Side-chain swaps in a minibinder against bacteriophage lambda head decoration protein D

The target was bacteriophage lambda head decoration protein D, from Alphaproteobacteria, possibly a single domain of it: MRDLISNIGAELALVPAVKTAAGEGPAIDLLGFGRIAFLVTTGAIAGDGDFGVKVQESDSPSPETFTDADAAVVDSTAPVSLGANATYKLGYRGFRRYVRLALTKAGGTSIAAGAVAVLGDVQRRPAA

The starting design was a 64-residue minibinder: GDDYDPNSYYSRREKRIIFRILQRPFEKLLLGIFKAYGITSPKGKRKMRRDLNKLLREIIDKLF

The two are predicted to dock like this:
Amino acid sequence: MRDLISNIGAELALVPAVKTAAGEGPAIDLLGFGRIAFLVTTGAIAGDGDFGVKVQESDSPSPETFTDADAAVVDSTAPVSLGANATYKLGYRGFRRYVRLALTKAGGTSIAAGAVAVLGDVQRRPAA
Amino acid sequence: GDDYDPNSYYSRREKRIIFRILQRPFEKLLLGIFKAYGITSPKGKRKMRRDLNKLLREIIDKLF
Repeated sequence: MRDLISNIGAELALVPAVKTAAGEGPAIDLLGFGRIAFLVTTGAIAGDGDFGVKVQESDSPSPETFTDADAAVVDSTAPVSLGANATYKLGYRGFRRYVRLALTKAGGTSIAAGAVAVLGDVQRRPAA
Repeated sequence: GDDYDPNSYYSRREKRIIFRILQRPFEKLLLGIFKAYGITSPKGKRKMRRDLNKLLREIIDKLF
């Protein structure tokens, strides 16, 4: 069996739904993986919905232990205010064991949004 | 042989295998998105699928 199967994962990062409030996705355990990226999708915005997305990190899976990941360890194509009917990617380069997405709300009524995480390990190729 | 890319950890062939492995969980996400976002038209479904697949390929290129 190829090592690729044992070092590749996908996890739900935000349940697809019409979001009316700020909220967080499930904790994603990075044990056994070296890298993670998030795919975020949006649908319709209603009532001038003004939402954002950020990465949070923790050494524990407990929801209360998560804090915002430093911008220096996050690569993001998402603007401060998410657009309708769009797709974005975010990458995490930090060292905490657990990460999650957090949807933020600055105003308005709602946004349809969902996300999945892709987990990988870049240490599998032998040196030349 | 493999489509080796010196700027990437995995060959192009290996990345195609990774893409295929990830298709199952992504299809589950798509079905949830269609229901949750109220996407009912065939054109709307194809567009969302295309956009997500493009993004998945970009992520595979960076992650792997």

All structures and binding changes here were computed, and none was measured at the bench.

The binder laid two helices across the target's strands, covering a largely nonpolar surface that included target I8, L39, T41, V116 and V118. Helix 1 ran from target R2 and L4 toward target G43, and helix 2 came back past target K89 and R35. Each candidate was built on the best design so far, called the parent. Swaps always refer to binder residues.

The first candidate combined Y37H and L56F. In helix 1, Y37 had hydrogen-bonded to target T41 and to the backbone of target T41, A113 and G114. In helix 2, L56 had only grazed target L39 and V118. After these swaps, the predicted affinity was lower. The binder could not be placed reliably. Losing the tyrosine's hydrogen bonds or crowding position 56 could each have been responsible.

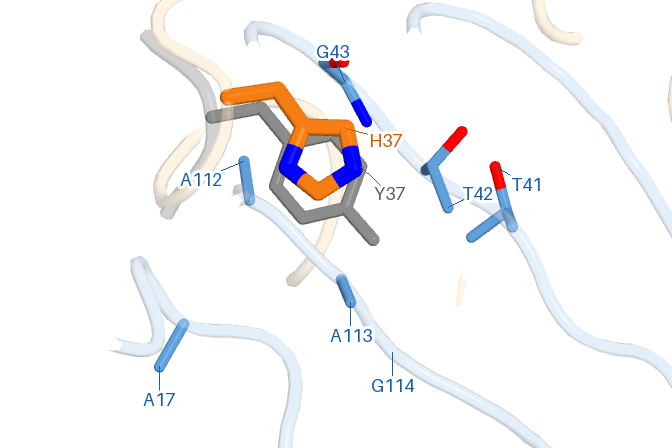
Y37H near target T41, A113 and G114, with the old side chain gray, the new one orange and target residues blue. Dashes in these pictures mark polar contacts in a single prediction; a bond that most other predictions lack is treated as absent in the text.

Next came Y37M with L55F, replacing the same tyrosine and a helix 2 leucine that lay against target L39, T87 and K89. Per the model, the pair probably lowered affinity sharply. No dependable pose emerged. Methionine lacks the tyrosine's hydroxyl, and phenylalanine may have been too bulky at 55, but the effects were not separated.

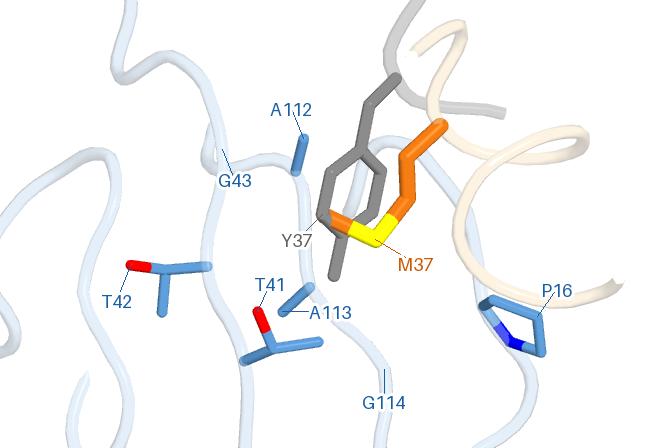
Y37M beside target T41, G43, A113 and G114.

E14D and L29R both fell in helix 1, where E14 had formed a salt bridge with target R2 and L29 had rested on target P16 and V116. This variant was expected to bind far less tightly than the parent. Its placement was uncertain. A charge on that nonpolar patch was a plausible cause, though the shorter aspartate may also have strained the salt bridge.

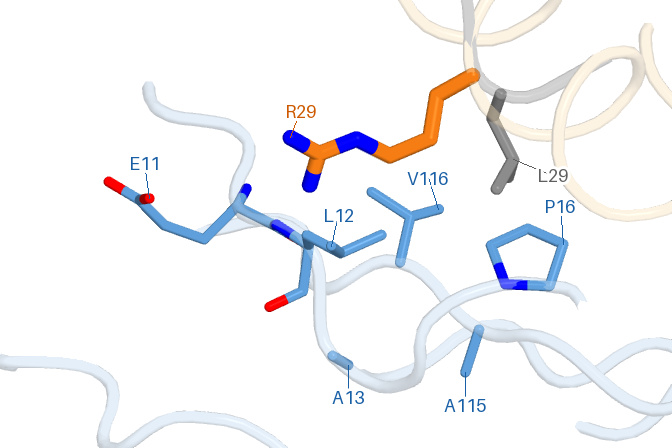
L29R laid onto the parent's pose, near target P16, A115 and V116.

Y9L and F26Y changed a loop tyrosine lying along target V122 to R125 and a helix 1 ring covering target L39, V116 and V118. The computed binding outcome, against the parent, was a wash. L9 kept only target R125, and Y26 just brushed target L39, suggesting that neither original set of contacts was essential.

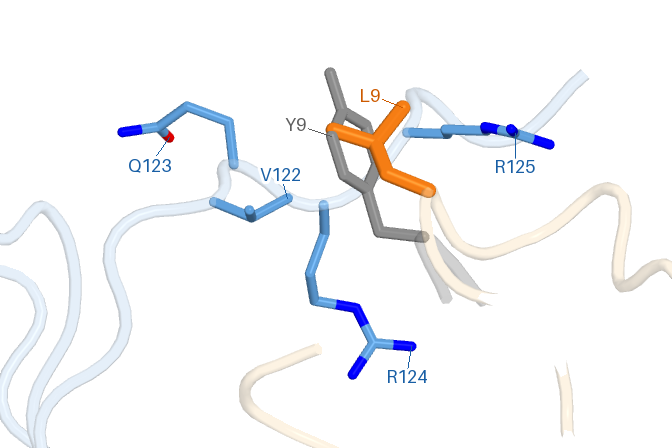
Y9L alongside target V122, Q123, R124 and R125.

L52A shortened a helix 2 leucine that had leaned on target T41. After this swap, the modelled affinity was lower. There was no trustworthy pose to inspect, but with the parent's other residues in place, the leucine seemed to provide useful packing.

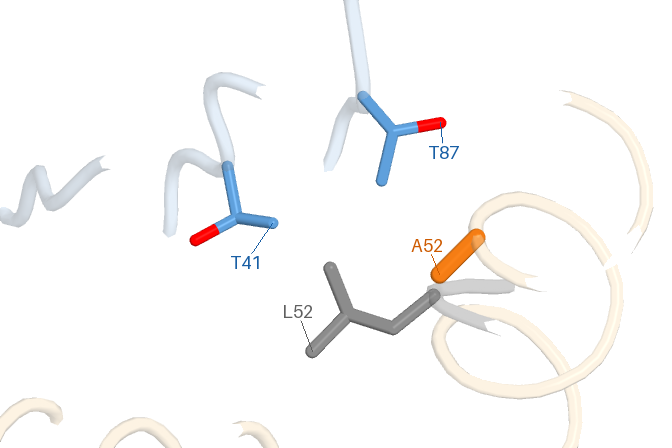
L52A next to target T41 and T87.

L52D put an acid in place of the same leucine over target T41. Per the model, it probably cut affinity steeply. Again the binder found no clear position. The larger loss than with alanine fitted the cost of burying a carboxylate, added to that of removing the leucine.

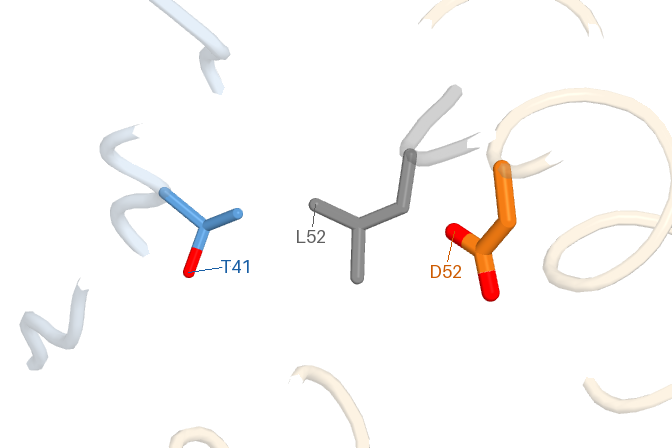
L52D superimposed on the parent's pose, with target T41.

Y4R and F26R replaced a loop tyrosine touching target R125 and the ring over target L39, V116 and V118. The variant was predicted to bind about as well as the parent. Neither arginine held a lasting contact. Binder I17 and I21 picked up target L4, while binder I59 lost target V118. Such shifts may have balanced out, and the ring at 26 again looked dispensable.

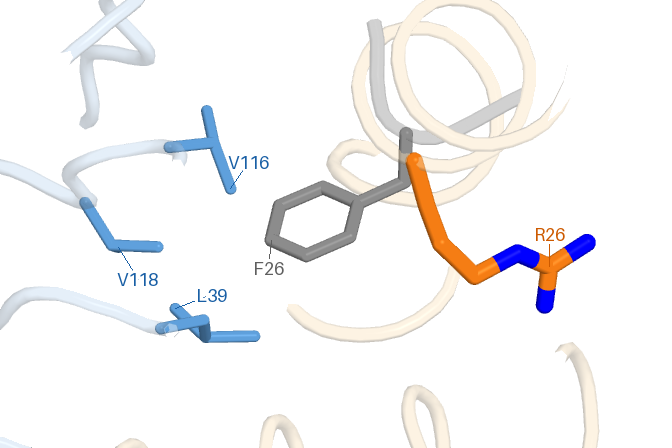
F26R with target L39, V116 and V118.

Y37S was paired with L52A, replacing both the hydrogen-bonding tyrosine and the leucine that met target T41. Relative to the parent, the predicted binding outcome was a large gain, and this candidate became the parent. S37 sat against target G43 and hydrogen-bonded to the backbone of target A44, while A52 skimmed target L39 and T87. Binder L29 reached target T41, and binder Y10 gained a hydrogen bond to target D121, although a few packing contacts elsewhere lapsed. Since L52A alone had been a loss, the serine made the difference in that background. Shrinking both residues may have let the helices reseat around target T41, but Y37S was not tried alone.

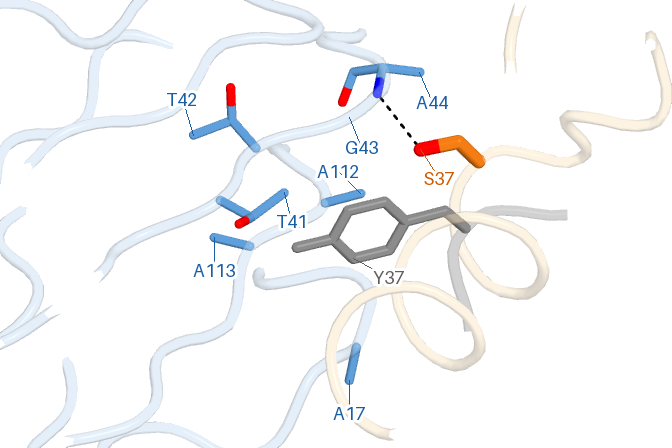
Y37S among target T41, G43, A44 and A113.

L63F enlarged a leucine at the end of helix 2 that nestled against target R35, I36, A37 and V118. After the swap, the computed affinity was lower. F63 met the same residues, and a little packing was added elsewhere, so the contacts did not explain the loss.

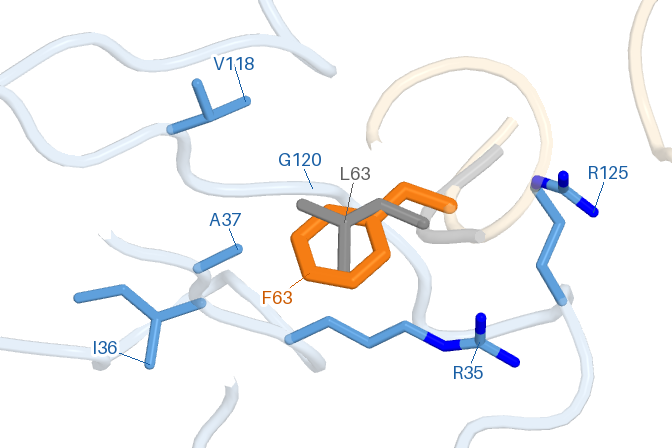
L63F against target R35, I36, A37 and V118.

L22Q and L56F altered a helix 1 leucine resting on target I8 and V118 and the helix 2 leucine at the fringe of target L39 and V118. Per the model, they probably lowered affinity greatly. No reliable complex was obtained. A polar amide would suit that nonpolar patch poorly, but L56F had now appeared in two losing pairs and could have shared the blame.

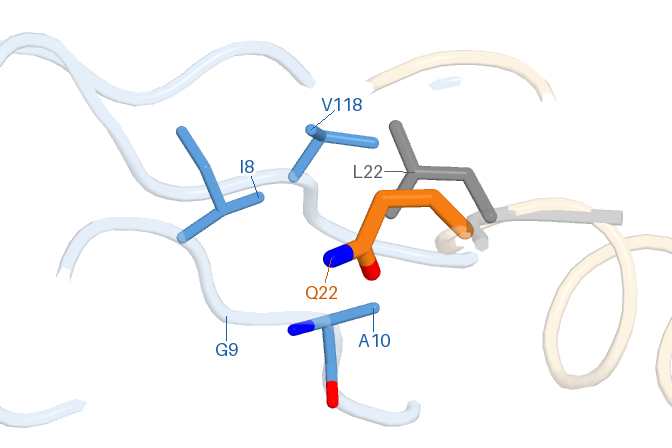
L22Q near target I8, G9, A10 and V118.

L55V and K62E both lay in helix 2. L55 had contacted target T87, Y88 and K89. K62 had formed a salt bridge with target D75, and its backbone had hydrogen-bonded to target R35 and R124. The variant was expected to bind far more tightly than the parent, and both swaps were carried forward. V55 touched target L39, T87 and K89, while E62 kept the backbone bond to target R35 and joined binder E58 in pairing with target K89. Better charge matching and a snugger fit for valine were both plausible, and neither was isolated.

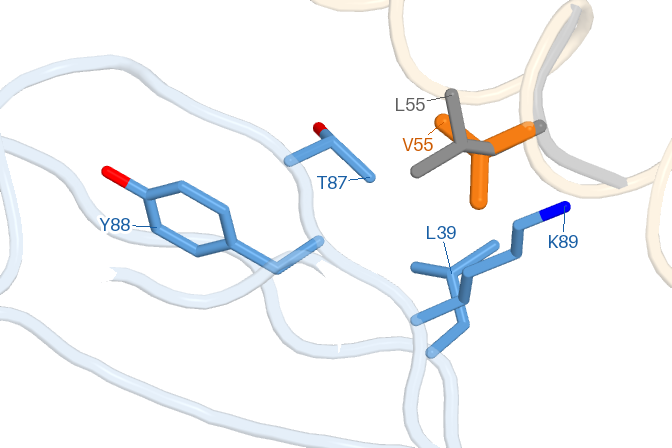
L55V facing target L39, T87, Y88 and K89.

I39F and E62W changed a loop residue that only brushed target N85 and the glutamate paired with target K89. Compared with the parent, the modelled outcome was a wash. F39 found no steady partner. W62 kept the backbone bond to target R35 and lay on target A37 and G91, so new packing may have offset the missing salt bridge.

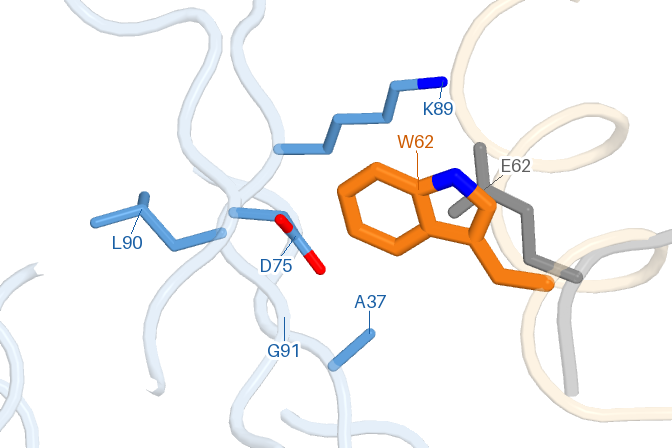
E62W beside target A37, K89 and G91.

F26V trimmed the helix 1 ring that still covered target L39, V116 and V118. After this swap, the predicted affinity was higher, and the candidate became the parent. V26 made only glancing contact with target L39, but binder L29 regained target T41, which it had lost on the previous change of parent. A compact residue probably let the helix settle better. The bulky tyrosine and arginine had brought no gain here, though both were tried in pairs on an earlier parent.

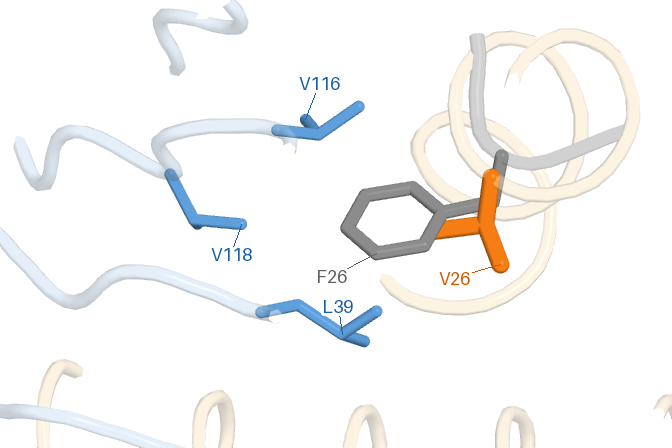
F26V opposite target L39, V116 and V118.

Y10Q came with V55T. The loop residue Y10 had touched target R2 and L4 and hydrogen-bonded to target D121, and V55 had sat on target L39, T87 and K89. Per the model, the pair probably left affinity about unchanged. The similarly shaped T55 kept the valine's contacts, while Q10 disengaged. Binder E14 lost its salt bridge, but it and binder I17 met target I5, perhaps in compensation.

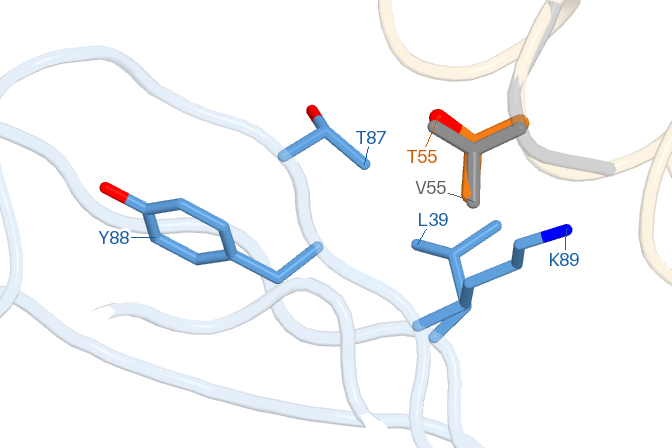
V55T with target L39, T87, Y88 and K89.

D2E lengthened an acid in the binder's opening loop that had no stable contact with the target. The variant was expected to bind about as well as the parent. E2 also stayed free, consistent with a conservative change outside the interface.

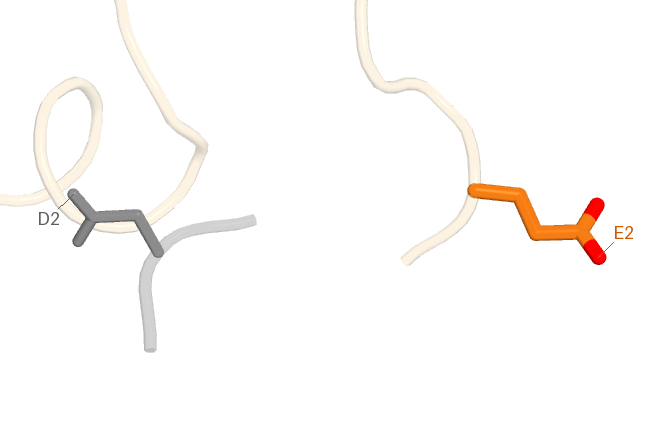
D2E, with the old binder laid onto the new pose and no target residue near enough to draw.

K35E reversed the charge of a helix 1 residue with no regular partner on the target. Against the parent, the computed outcome was a wash. E35 found no partner either, so charge there seemed to matter little.

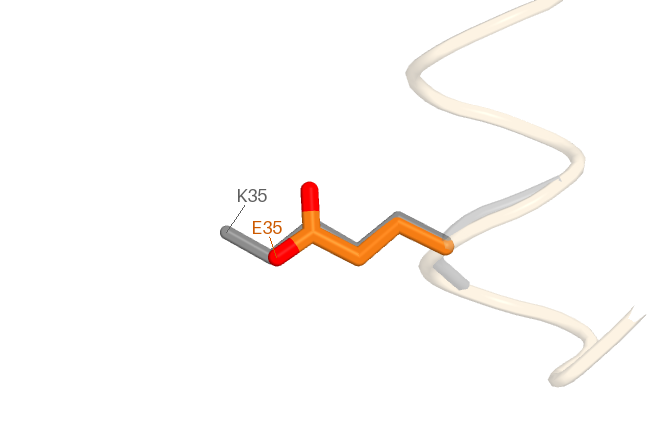
K35E, with no target residue close enough to show.

E14N and I59V changed the glutamate that bridged to target R2 and touched target M1 and L4, and a helix 2 isoleucine seated on target A37, L39, K89 and V118. After these swaps, the predicted affinity was about the same. N14 merely grazed target L4, V59 kept the isoleucine's partners, and binder A52 and L56 closed onto target T87 and L39, respectively. The salt bridge to target R2 again appeared optional.

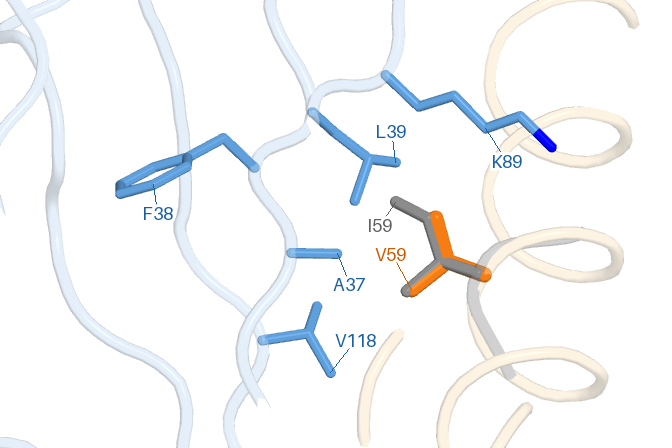
I59V over target A37, L39, K89 and V118.

I18M and E62D replaced a helix 1 isoleucine lying on target L4 and I8 and shortened the acid paired with target K89. Per the model, they probably did not alter affinity appreciably. M18 kept target I8, which binder I21 now also touched. D62 preserved both the salt bridge and the backbone bond to target R35, suggesting that either acid could reach.

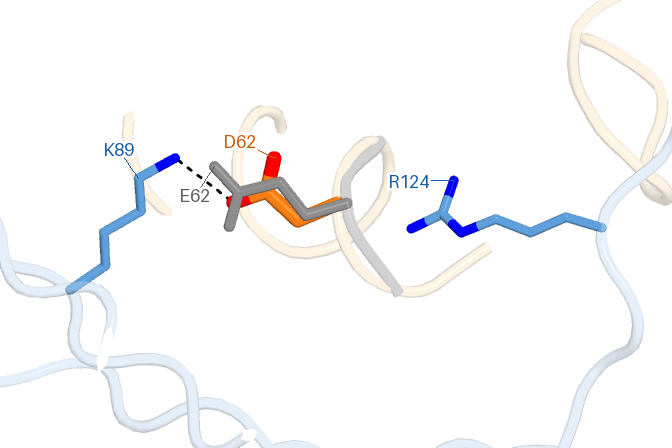
E62D near target K89 and R124.

The best design overall carried F26V, Y37S, L52A, L55V and K62E: GDDYDPNSYYSRREKRIIFRILQRPVEKLLLGIFKASGITSPKGKRKMRRDANKVLREIIDELF

It was predicted to bind far better than the start, and its interface was modelled with confidence.

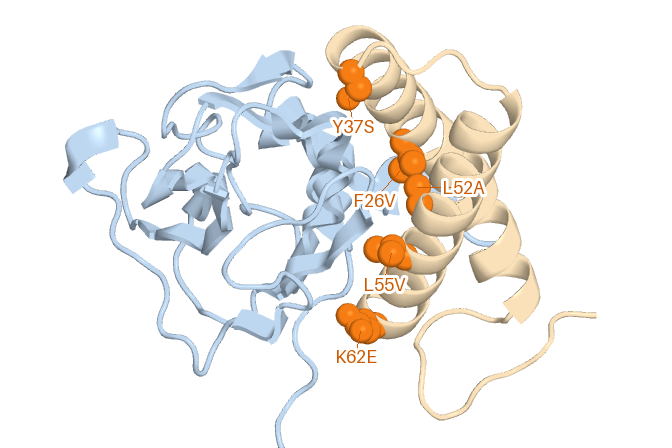
The final complex, with the target pale blue, the binder pale orange and the side chains that differ from the start as orange spheres.

For this target, the predictions favored a mostly aliphatic binder face over the strands. Binder L22, L29 and I33 in helix 1 and V55, I59 and L63 in helix 2 carried the packing across target I8, P16, A37, L39, T41, V116 and V118. Smaller side chains often did better than larger ones with more contacts: valine was preferred at 26, as was serine at 37, bonded to the backbone of target A44, when combined with alanine at 52. Near target K89, the favored arrangement was a compact branched residue at 55 with acids at 58 and 62, although tryptophan was tolerated at 62. The binder's opening loop and positions 14, 18 and 35 accepted the changes tried.

The predictions argued against aspartate at binder position 52, alanine there while Y37 remained, and phenylalanine at 63. Less certainly, because these came in pairs, they also disfavored polar or charged residues at 22 and 29, phenylalanine at 55 or 56, and histidine or methionine at 37.